Side chains at the interface of a minibinder and a DUF1249 protein

The surface we are covering belongs to a DUF1249 domain-containing protein from Litorivivens. It combines a helix bearing aromatic and charged side chains with neighbouring strands and loops, and a 77-residue minibinder lies across it. Every structure and outcome here reflects a computed picture of the interface, not a measurement at the bench.

The target sequence: MAGNFAWRKQQEIAVEHVAKSVYNVDLSAHLAECELNFVRLCRLLPRMEAGDERVFGIGEGLQVRIDVSERTPYTSLLKICQEHRALADLNNEMTVRVYHDAGVAEVASFAGCYRVLGKNEYPNRRMHQRDEKQQWNRFLGEWLQHCLAQGHSLGDPAALLTL

The starting binder: SLRFTNIREAFPAGEREDVIELLRELSKAISLSELRSVLEMLELMVRLFAPRSEQARYRQGFAEVEAEQAARIAAAQ

Predicted structure:
């Protein structure tokens, strides 16, 4: 059997390979989320032309407005505003950049309610800028799925949005 | 470029108690149904952005605010 030194070296190499593999899977999952967000946004606002807008309710007292602030041949810039009729302090705005040629969408900015600091869970204590972007795109994905599942016409809360 | 470039500004730094206290104040102005809709979004943000060690405490605080509002409503009837 190899000495204690060789055994420790093998363990260190194995841990490094596991960390790289987890990191590569996270990047692949991030890209897939951005691709799914593109599809989800197309279901909510199919054309994404400049000036296009969609407004719908989610739950009691909440309204979502999606509007296209800029359009180029290859990109759209969307503003997604969540508004509560009585809770302006919790209103928020998310800007999403859509790349039509690549079929992806990504969060560009967020403004509004209280901030949650990214924390080191694993592999580190503080979030890197890349990790923050991944978490915001995952938030967008889960939020868009909620909108698609719970969205309704503002005049009739029981009337779900059609796809 | 867009107005906001630091995505970490979504919640106050390090202060679960400040978030819960804001929700207590806001709960006085809204229905229980409206509070639940807001809490669904905040629970998502906590799951994705808050430290794992804080997530249960956030969830407990949210549940306390909800229960407090429900008790206020019941007492007013």
């Amino acid at each position: 059997m190899a000495g204690n030194f060789a055994w420790r070296k093998q363990q260190e190499i194995a841990v490094e390979h596991v960390a790289k593999s987890v990191y590569n899977v996270d990047l692949s999952a991030h890209l897939a989320e951005c691709e799914l967000n593109f599809v989800r946004l197309c279901r909510l606002l199919p054309r994404m032309e400049a000036g296009d807008e969609r407004v719908f309710g989610i739950g009691e007292g909440l309204q979502v407005r999606i509007d296209v602030s800029e359009r180029t041949p290859y990109t759209s810039l969307l503003k997604i505003c969540q508004e509560h009729r009585a809770l302006a302090d919790l209103n928020n705005e998310m800007t999403v950049r859509v790349y039509h040629d690549a079929g992806v969408a990504e969060v560009a900015s967020f403004a509004g309610c209280y901030r949650v600091l990214g924390k080191n869970e694993y592999p580190n204590r503080r979030m890197h800028q890349r990790d923050e972007k991944q978490q915001w795109n995952r938030f967008l994905g889960e939020w868009l799925q909620h909108c698609l599942a719970q969205g309704h016409s503002l005049g009739d809360p029981a009337a779900l949005l059609t796809l | 470029s867009l107005r906001f470039t630091n995505i970490r500004e979504a919640f106050p730094a390090g202060e679960r108690e400040d978030v819960i206290e804001l929700l207590r104040e806001l709960s006085k102005a809204i229905s229980l149904s409206e509070l639940r809709s807001v809490l669904e979004m905040l629970e998502l943000m906590v799951r994705l952005f808050a430290p794992r060690s804080e997530q249960a405490r956030y969830r407990q605080g949210f549940a306390e605010v909800e229960a407090e509002q429900a008790a206020r409503i019941a007492a007013a009837q």

Each mutant is made from the running best and compared with it.

What does S31A do in a loop of the binder? Predicted binding is essentially unchanged. The serine only grazes the target's E60, and the alanine finds no steady partner as the pose shifts, so there is probably little to lose. We keep the starting design.

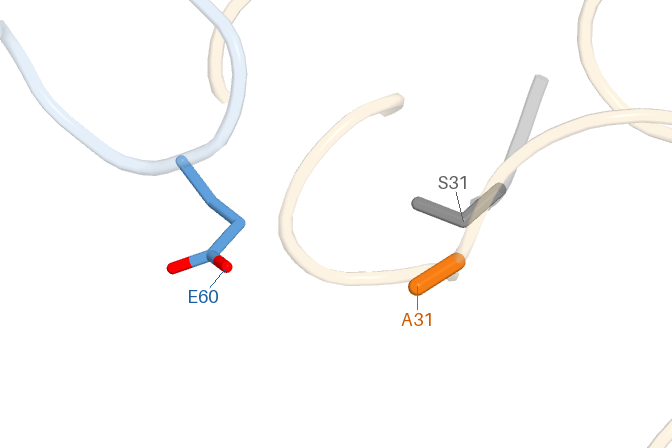
S31A beside the target's E60, with the old side chain gray, the new one orange and target residues blue. These views use one predicted model apiece and draw its polar contacts as dashes; some don't hold up in repeat predictions, and the text doesn't count them.

How about F4R, in a loop near the binder's N-terminus? This mutant is predicted to bind more tightly and becomes the running best. Phenylalanine rests on the target's F110, whereas arginine merely brushes its D131. That hardly explains the gain, which may come from a shifted pose that brings binder L42 against target V116.

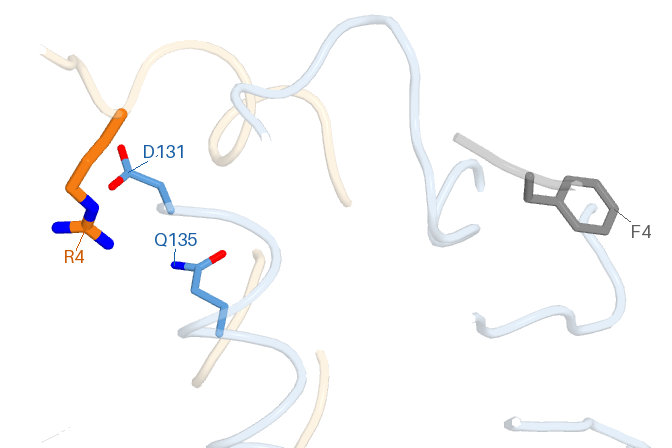
F4R near the target's D131 and Q135, with the old binder laid onto the new pose.

What follows from L48V in the binder's third helix? Predicted binding improves, and we carry the edit forward. Leucine touches the target's F139; after a shift in pose, valine reaches its Q135 and R138 as well. A shorter hydrophobic side chain may let the two helices settle together more closely.

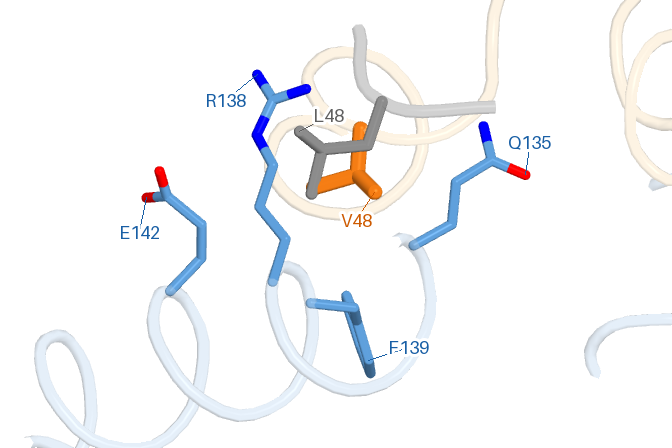
L48V among the target's Q135, R138, F139 and E142.

Suppose we pair P12F in the first helix with L44I in the third? The pair is predicted to bind more tightly, and both edits stay. Proline has no steady contact, while phenylalanine lightly meets the target's F110. Isoleucine keeps leucine's contacts with target E142 and H146 and adds F139. The pose also moves, and we cannot divide the credit.

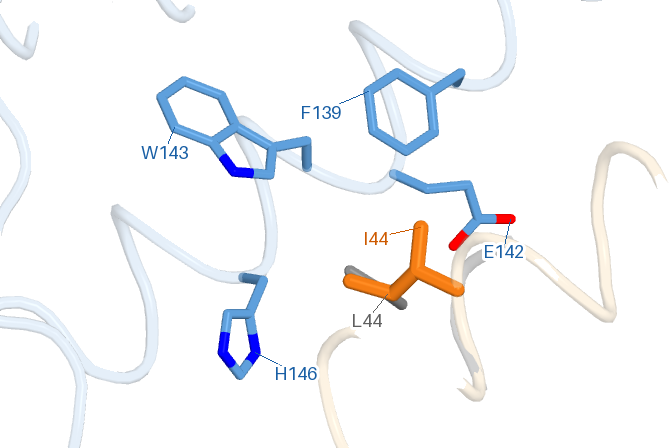
L44I against the target's F139, E142, W143 and H146.

What do you expect from S33A with R47S, both in the third helix? Predicted binding holds level, so the running best stands. Alanine still touches the target's E60 but loses the hydrogen bond. Binder position 47 trades a salt bridge with target E142 for a backbone hydrogen bond to R138. Neither original bond appears essential.

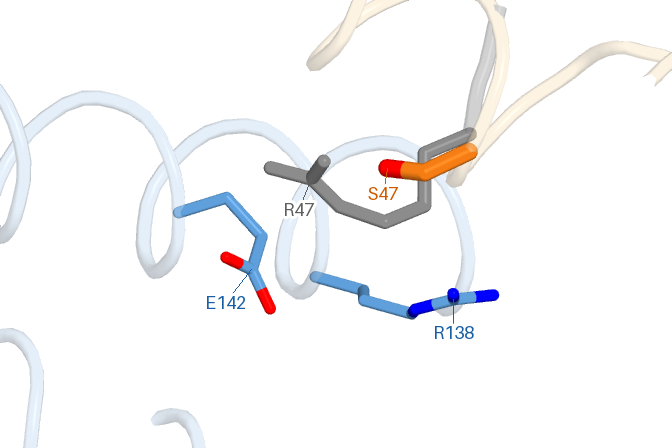
R47S beside the target's R138 and E142.

And R47W together with V48D? Predicted binding is greatly reduced. The running best bridges to the target's E142 through arginine and covers its Q135, R138 and F139 with valine, but the mutant cannot be placed reliably. Burying aspartate against an aromatic ring is plausibly costly, though the bulky tryptophan may contribute.

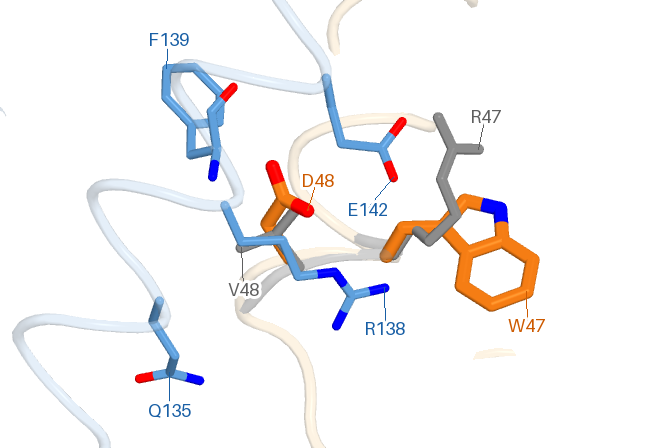
V48D and R47W laid onto the earlier design's pose, near the target's Q135, R138, F139 and E142.

Where does I44Y with R47Q take us? To much weaker predicted binding, with no trustworthy pose to inspect. Tyrosine may be too large for isoleucine's place among the target's F139, E142 and H146, and glutamine cannot form arginine's salt bridge. This mutant does not separate those effects.

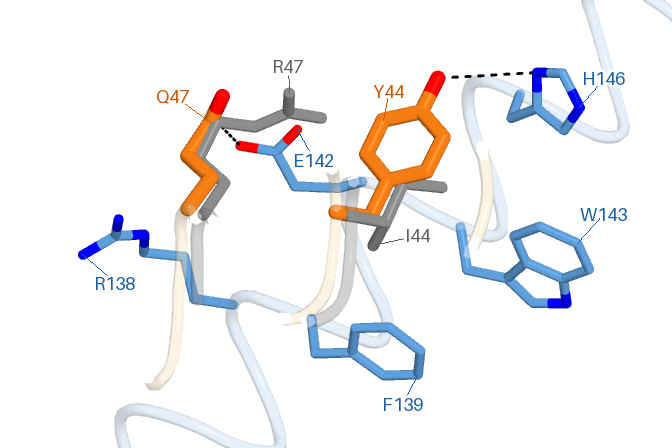
I44Y and R47Q with the target's R138, F139, E142, W143 and H146.

How does S37M, also in the third helix, fare alongside R47H? The mutant is predicted to bind far more weakly. Serine's hydrogen bond to the backbone of target E60 gives way to methionine leaning on L62, and histidine scarcely reaches the target's R138 and E142. Two polar links vanish together, so neither edit can be singled out.

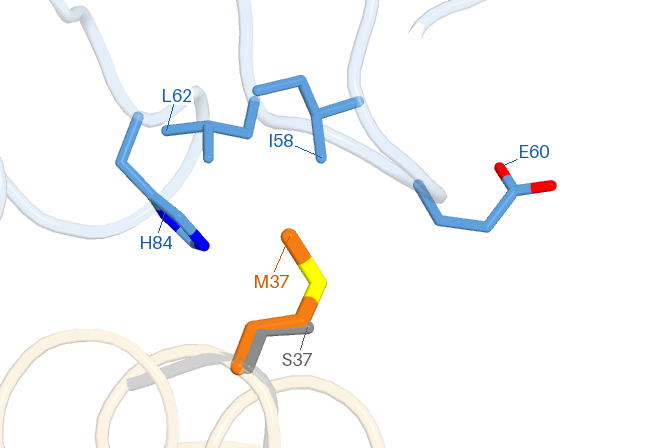
S37M near the target's I58, E60, L62 and H84, with the old binder laid onto the new pose.

What happens with F49I, farther along that helix? Predicted binding falls sharply. Phenylalanine lies against the target's Q135, W136 and F139. Isoleucine keeps the aromatic partners but loses Q135, and binder V48 loses its backbone hydrogen bond to that residue. The broad, flat ring seems to supply a fit that hydrophobicity alone does not.

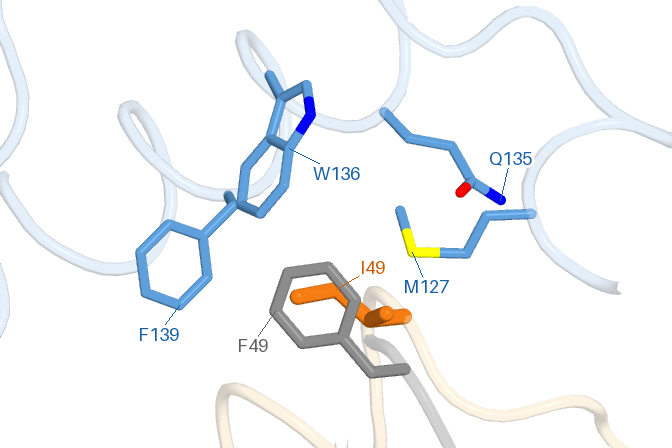
F49I among the target's M127, Q135, W136 and F139.

What if we reverse a charge with R47E? Predicted binding is reduced. The salt bridge switches from the target's E142 to its R138, and the pose shifts. Repulsion from target E142 may outweigh the new pairing, which would explain why glutamate fares worse here than uncharged serine.

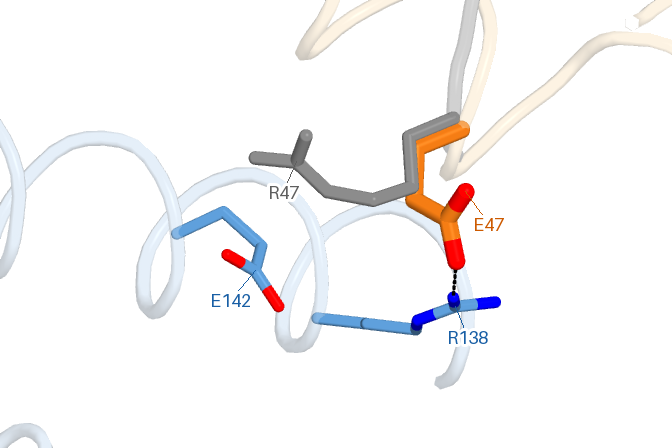
R47E beside the target's R138 and E142.

What does S37K bring? Predicted binding stays about the same, and we keep serine. In place of the bond to the target's E60 backbone, lysine hydrogen-bonds to its I58 backbone and H146 and lies along G59, E60 and L62. The cost of ordering a flexible side chain may cancel the added contacts.

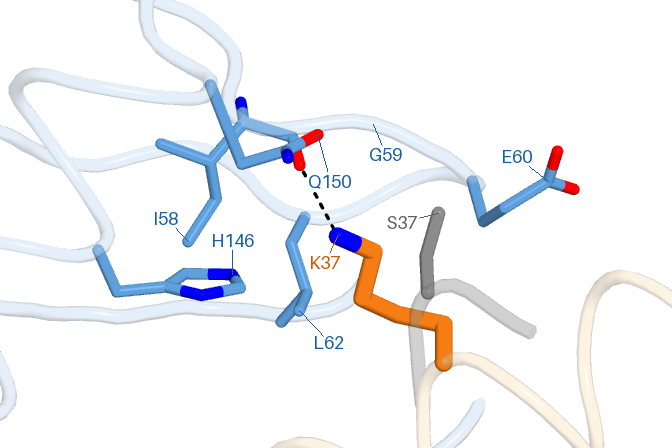
S37K with the target's I58, G59, E60, L62 and H146.

How do S33A and I44Y behave as a pair? They are predicted to bind much more weakly, and no dependable pose shows what becomes of the contacts with the target's E60 loop and aromatic helix. S33A is tolerated in its earlier pairing, while both mutants carrying I44Y fare badly, so tyrosine is the likelier cause.

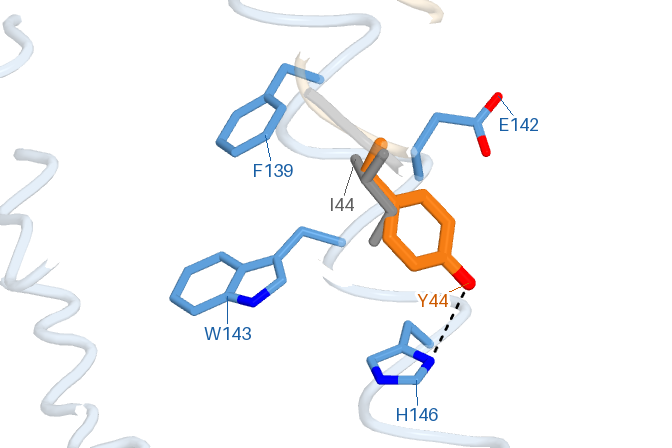
I44Y with the target's F139, E142, W143 and H146.

What comes of removing a side chain with S33G? Predicted binding is improved, giving a new running best. Serine hydrogen-bonds to the target's E60, which glycine hardly touches. Binder S31 now takes over that bond, and binder R8 gains contact with target F110 and A111. Perhaps glycine gives the adjoining loop room to adjust.

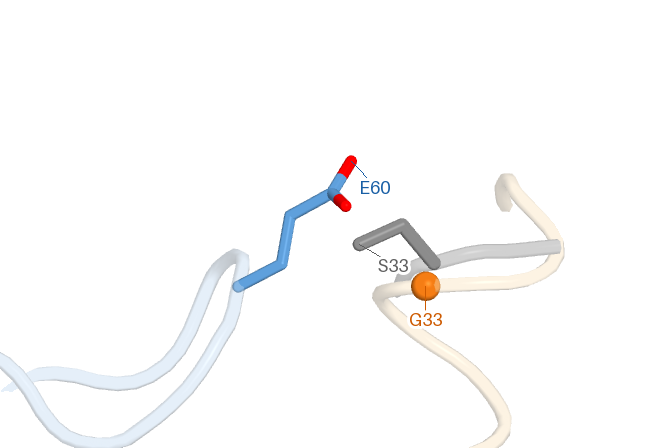
S33G beside the target's E60.

Now what about G33N with I44K? Predicted binding drops steeply. Asparagine hydrogen-bonds to the target's E60 as binder S31 lets go of it. Lysine retains target H146 but loses isoleucine's hold on F139 and E142. That lost packing is a reasonable suspect, although the favorable glycine disappears too.

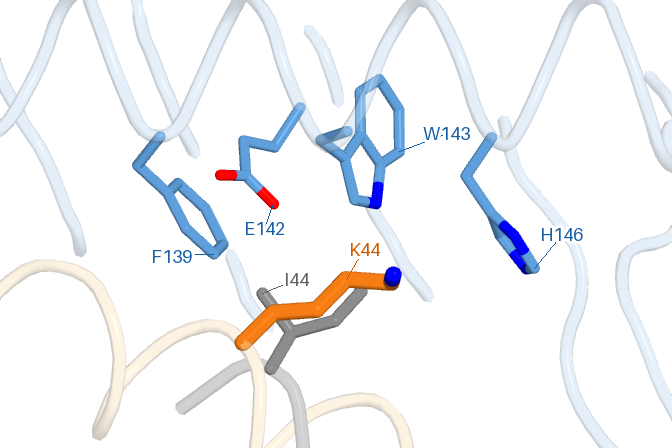
I44K near the target's F139, E142, W143 and H146.

What is the effect of L26K in the binder's second helix? There is no appreciable change in predicted binding, and the running best stays. Leucine sits on the target's L87 and L90; lysine keeps L87 and forms a salt bridge with D89. Binder N6 and I7 gain contacts while R8 loses some, suggesting an even trade.

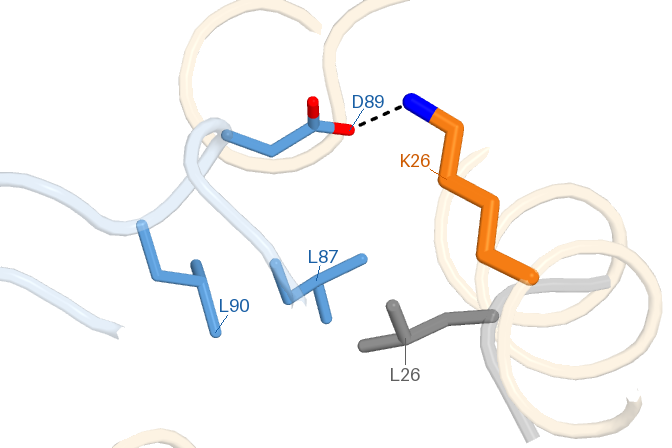
L26K beside the target's L87, D89 and L90.

And if L26K comes with V38G in the third helix? This mutant is predicted to bind more tightly, and both edits are carried forward. Lysine again pairs with the target's D89. Valine presses on target L90, whereas glycine only skims H84, L87 and L90. Since L26K alone is neutral, V38G appears to make the difference, at least alongside lysine, perhaps by allowing a closer approach.

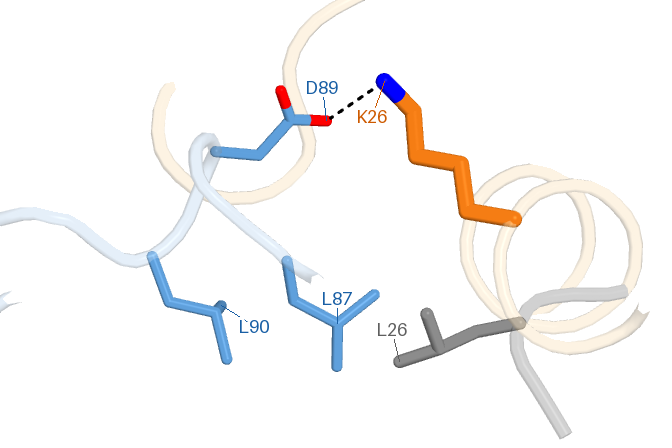
L26K in the double mutant, with the target's L87, D89 and L90.

What would you predict for R47K? Predicted binding is about unchanged, so arginine stays. Lysine preserves the salt bridge with the target's E142 and adds a backbone hydrogen bond to its R138, while binder F12 and M45 lose packing. Either positive side chain seems to serve.

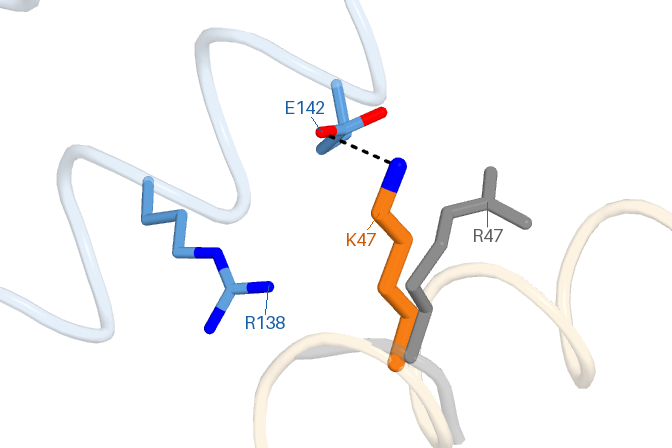
R47K beside the target's R138 and E142.

The best design overall carries F4R, P12F, L26K, S33G, V38G, L44I and L48V. It is predicted to bind far more tightly than the start, with a confidently modelled interface.

Its sequence: SLRRTNIREAFFAGEREDVIELLREKSKAISLGELRSGLEMLEIMVRVFAPRSEQARYRQGFAEVEAEQAARIAAAQ

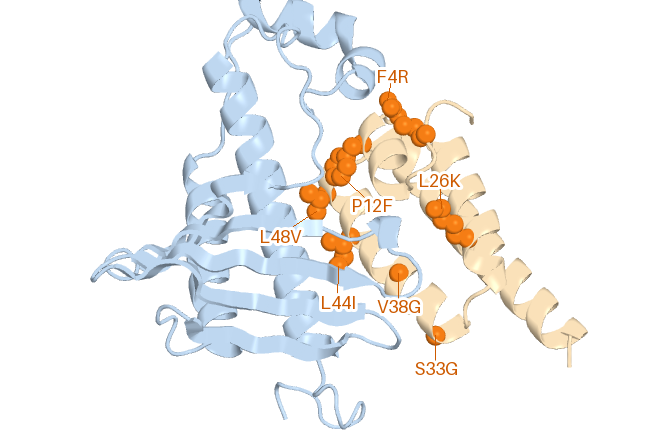
The whole final complex, with the target pale blue, the binder pale orange and side chains that differ from the start as orange spheres.

So what does this target want? The predictions favor a hydrophobic face on the binder's third helix, where M41, I44, M45, V48 and F49 cover the patch around the target's W136, F139 and W143. They favor an aromatic ring at binder position 49 and compact, branched side chains at 48 and probably 44.

Around that core, they favor glycine at binder position 33, near the target's E60, and glycine at 38 together with a lysine at 26 that reaches target D89. Binder position 47 accepts arginine or lysine opposite target E142, though that salt bridge appears dispensable. In the binder, the predictions argue against isoleucine at 49 and glutamate at 47 and, less certainly because the edits come in pairs, against tyrosine or lysine at 44, aspartate at 48, and methionine at 37 combined with histidine at 47.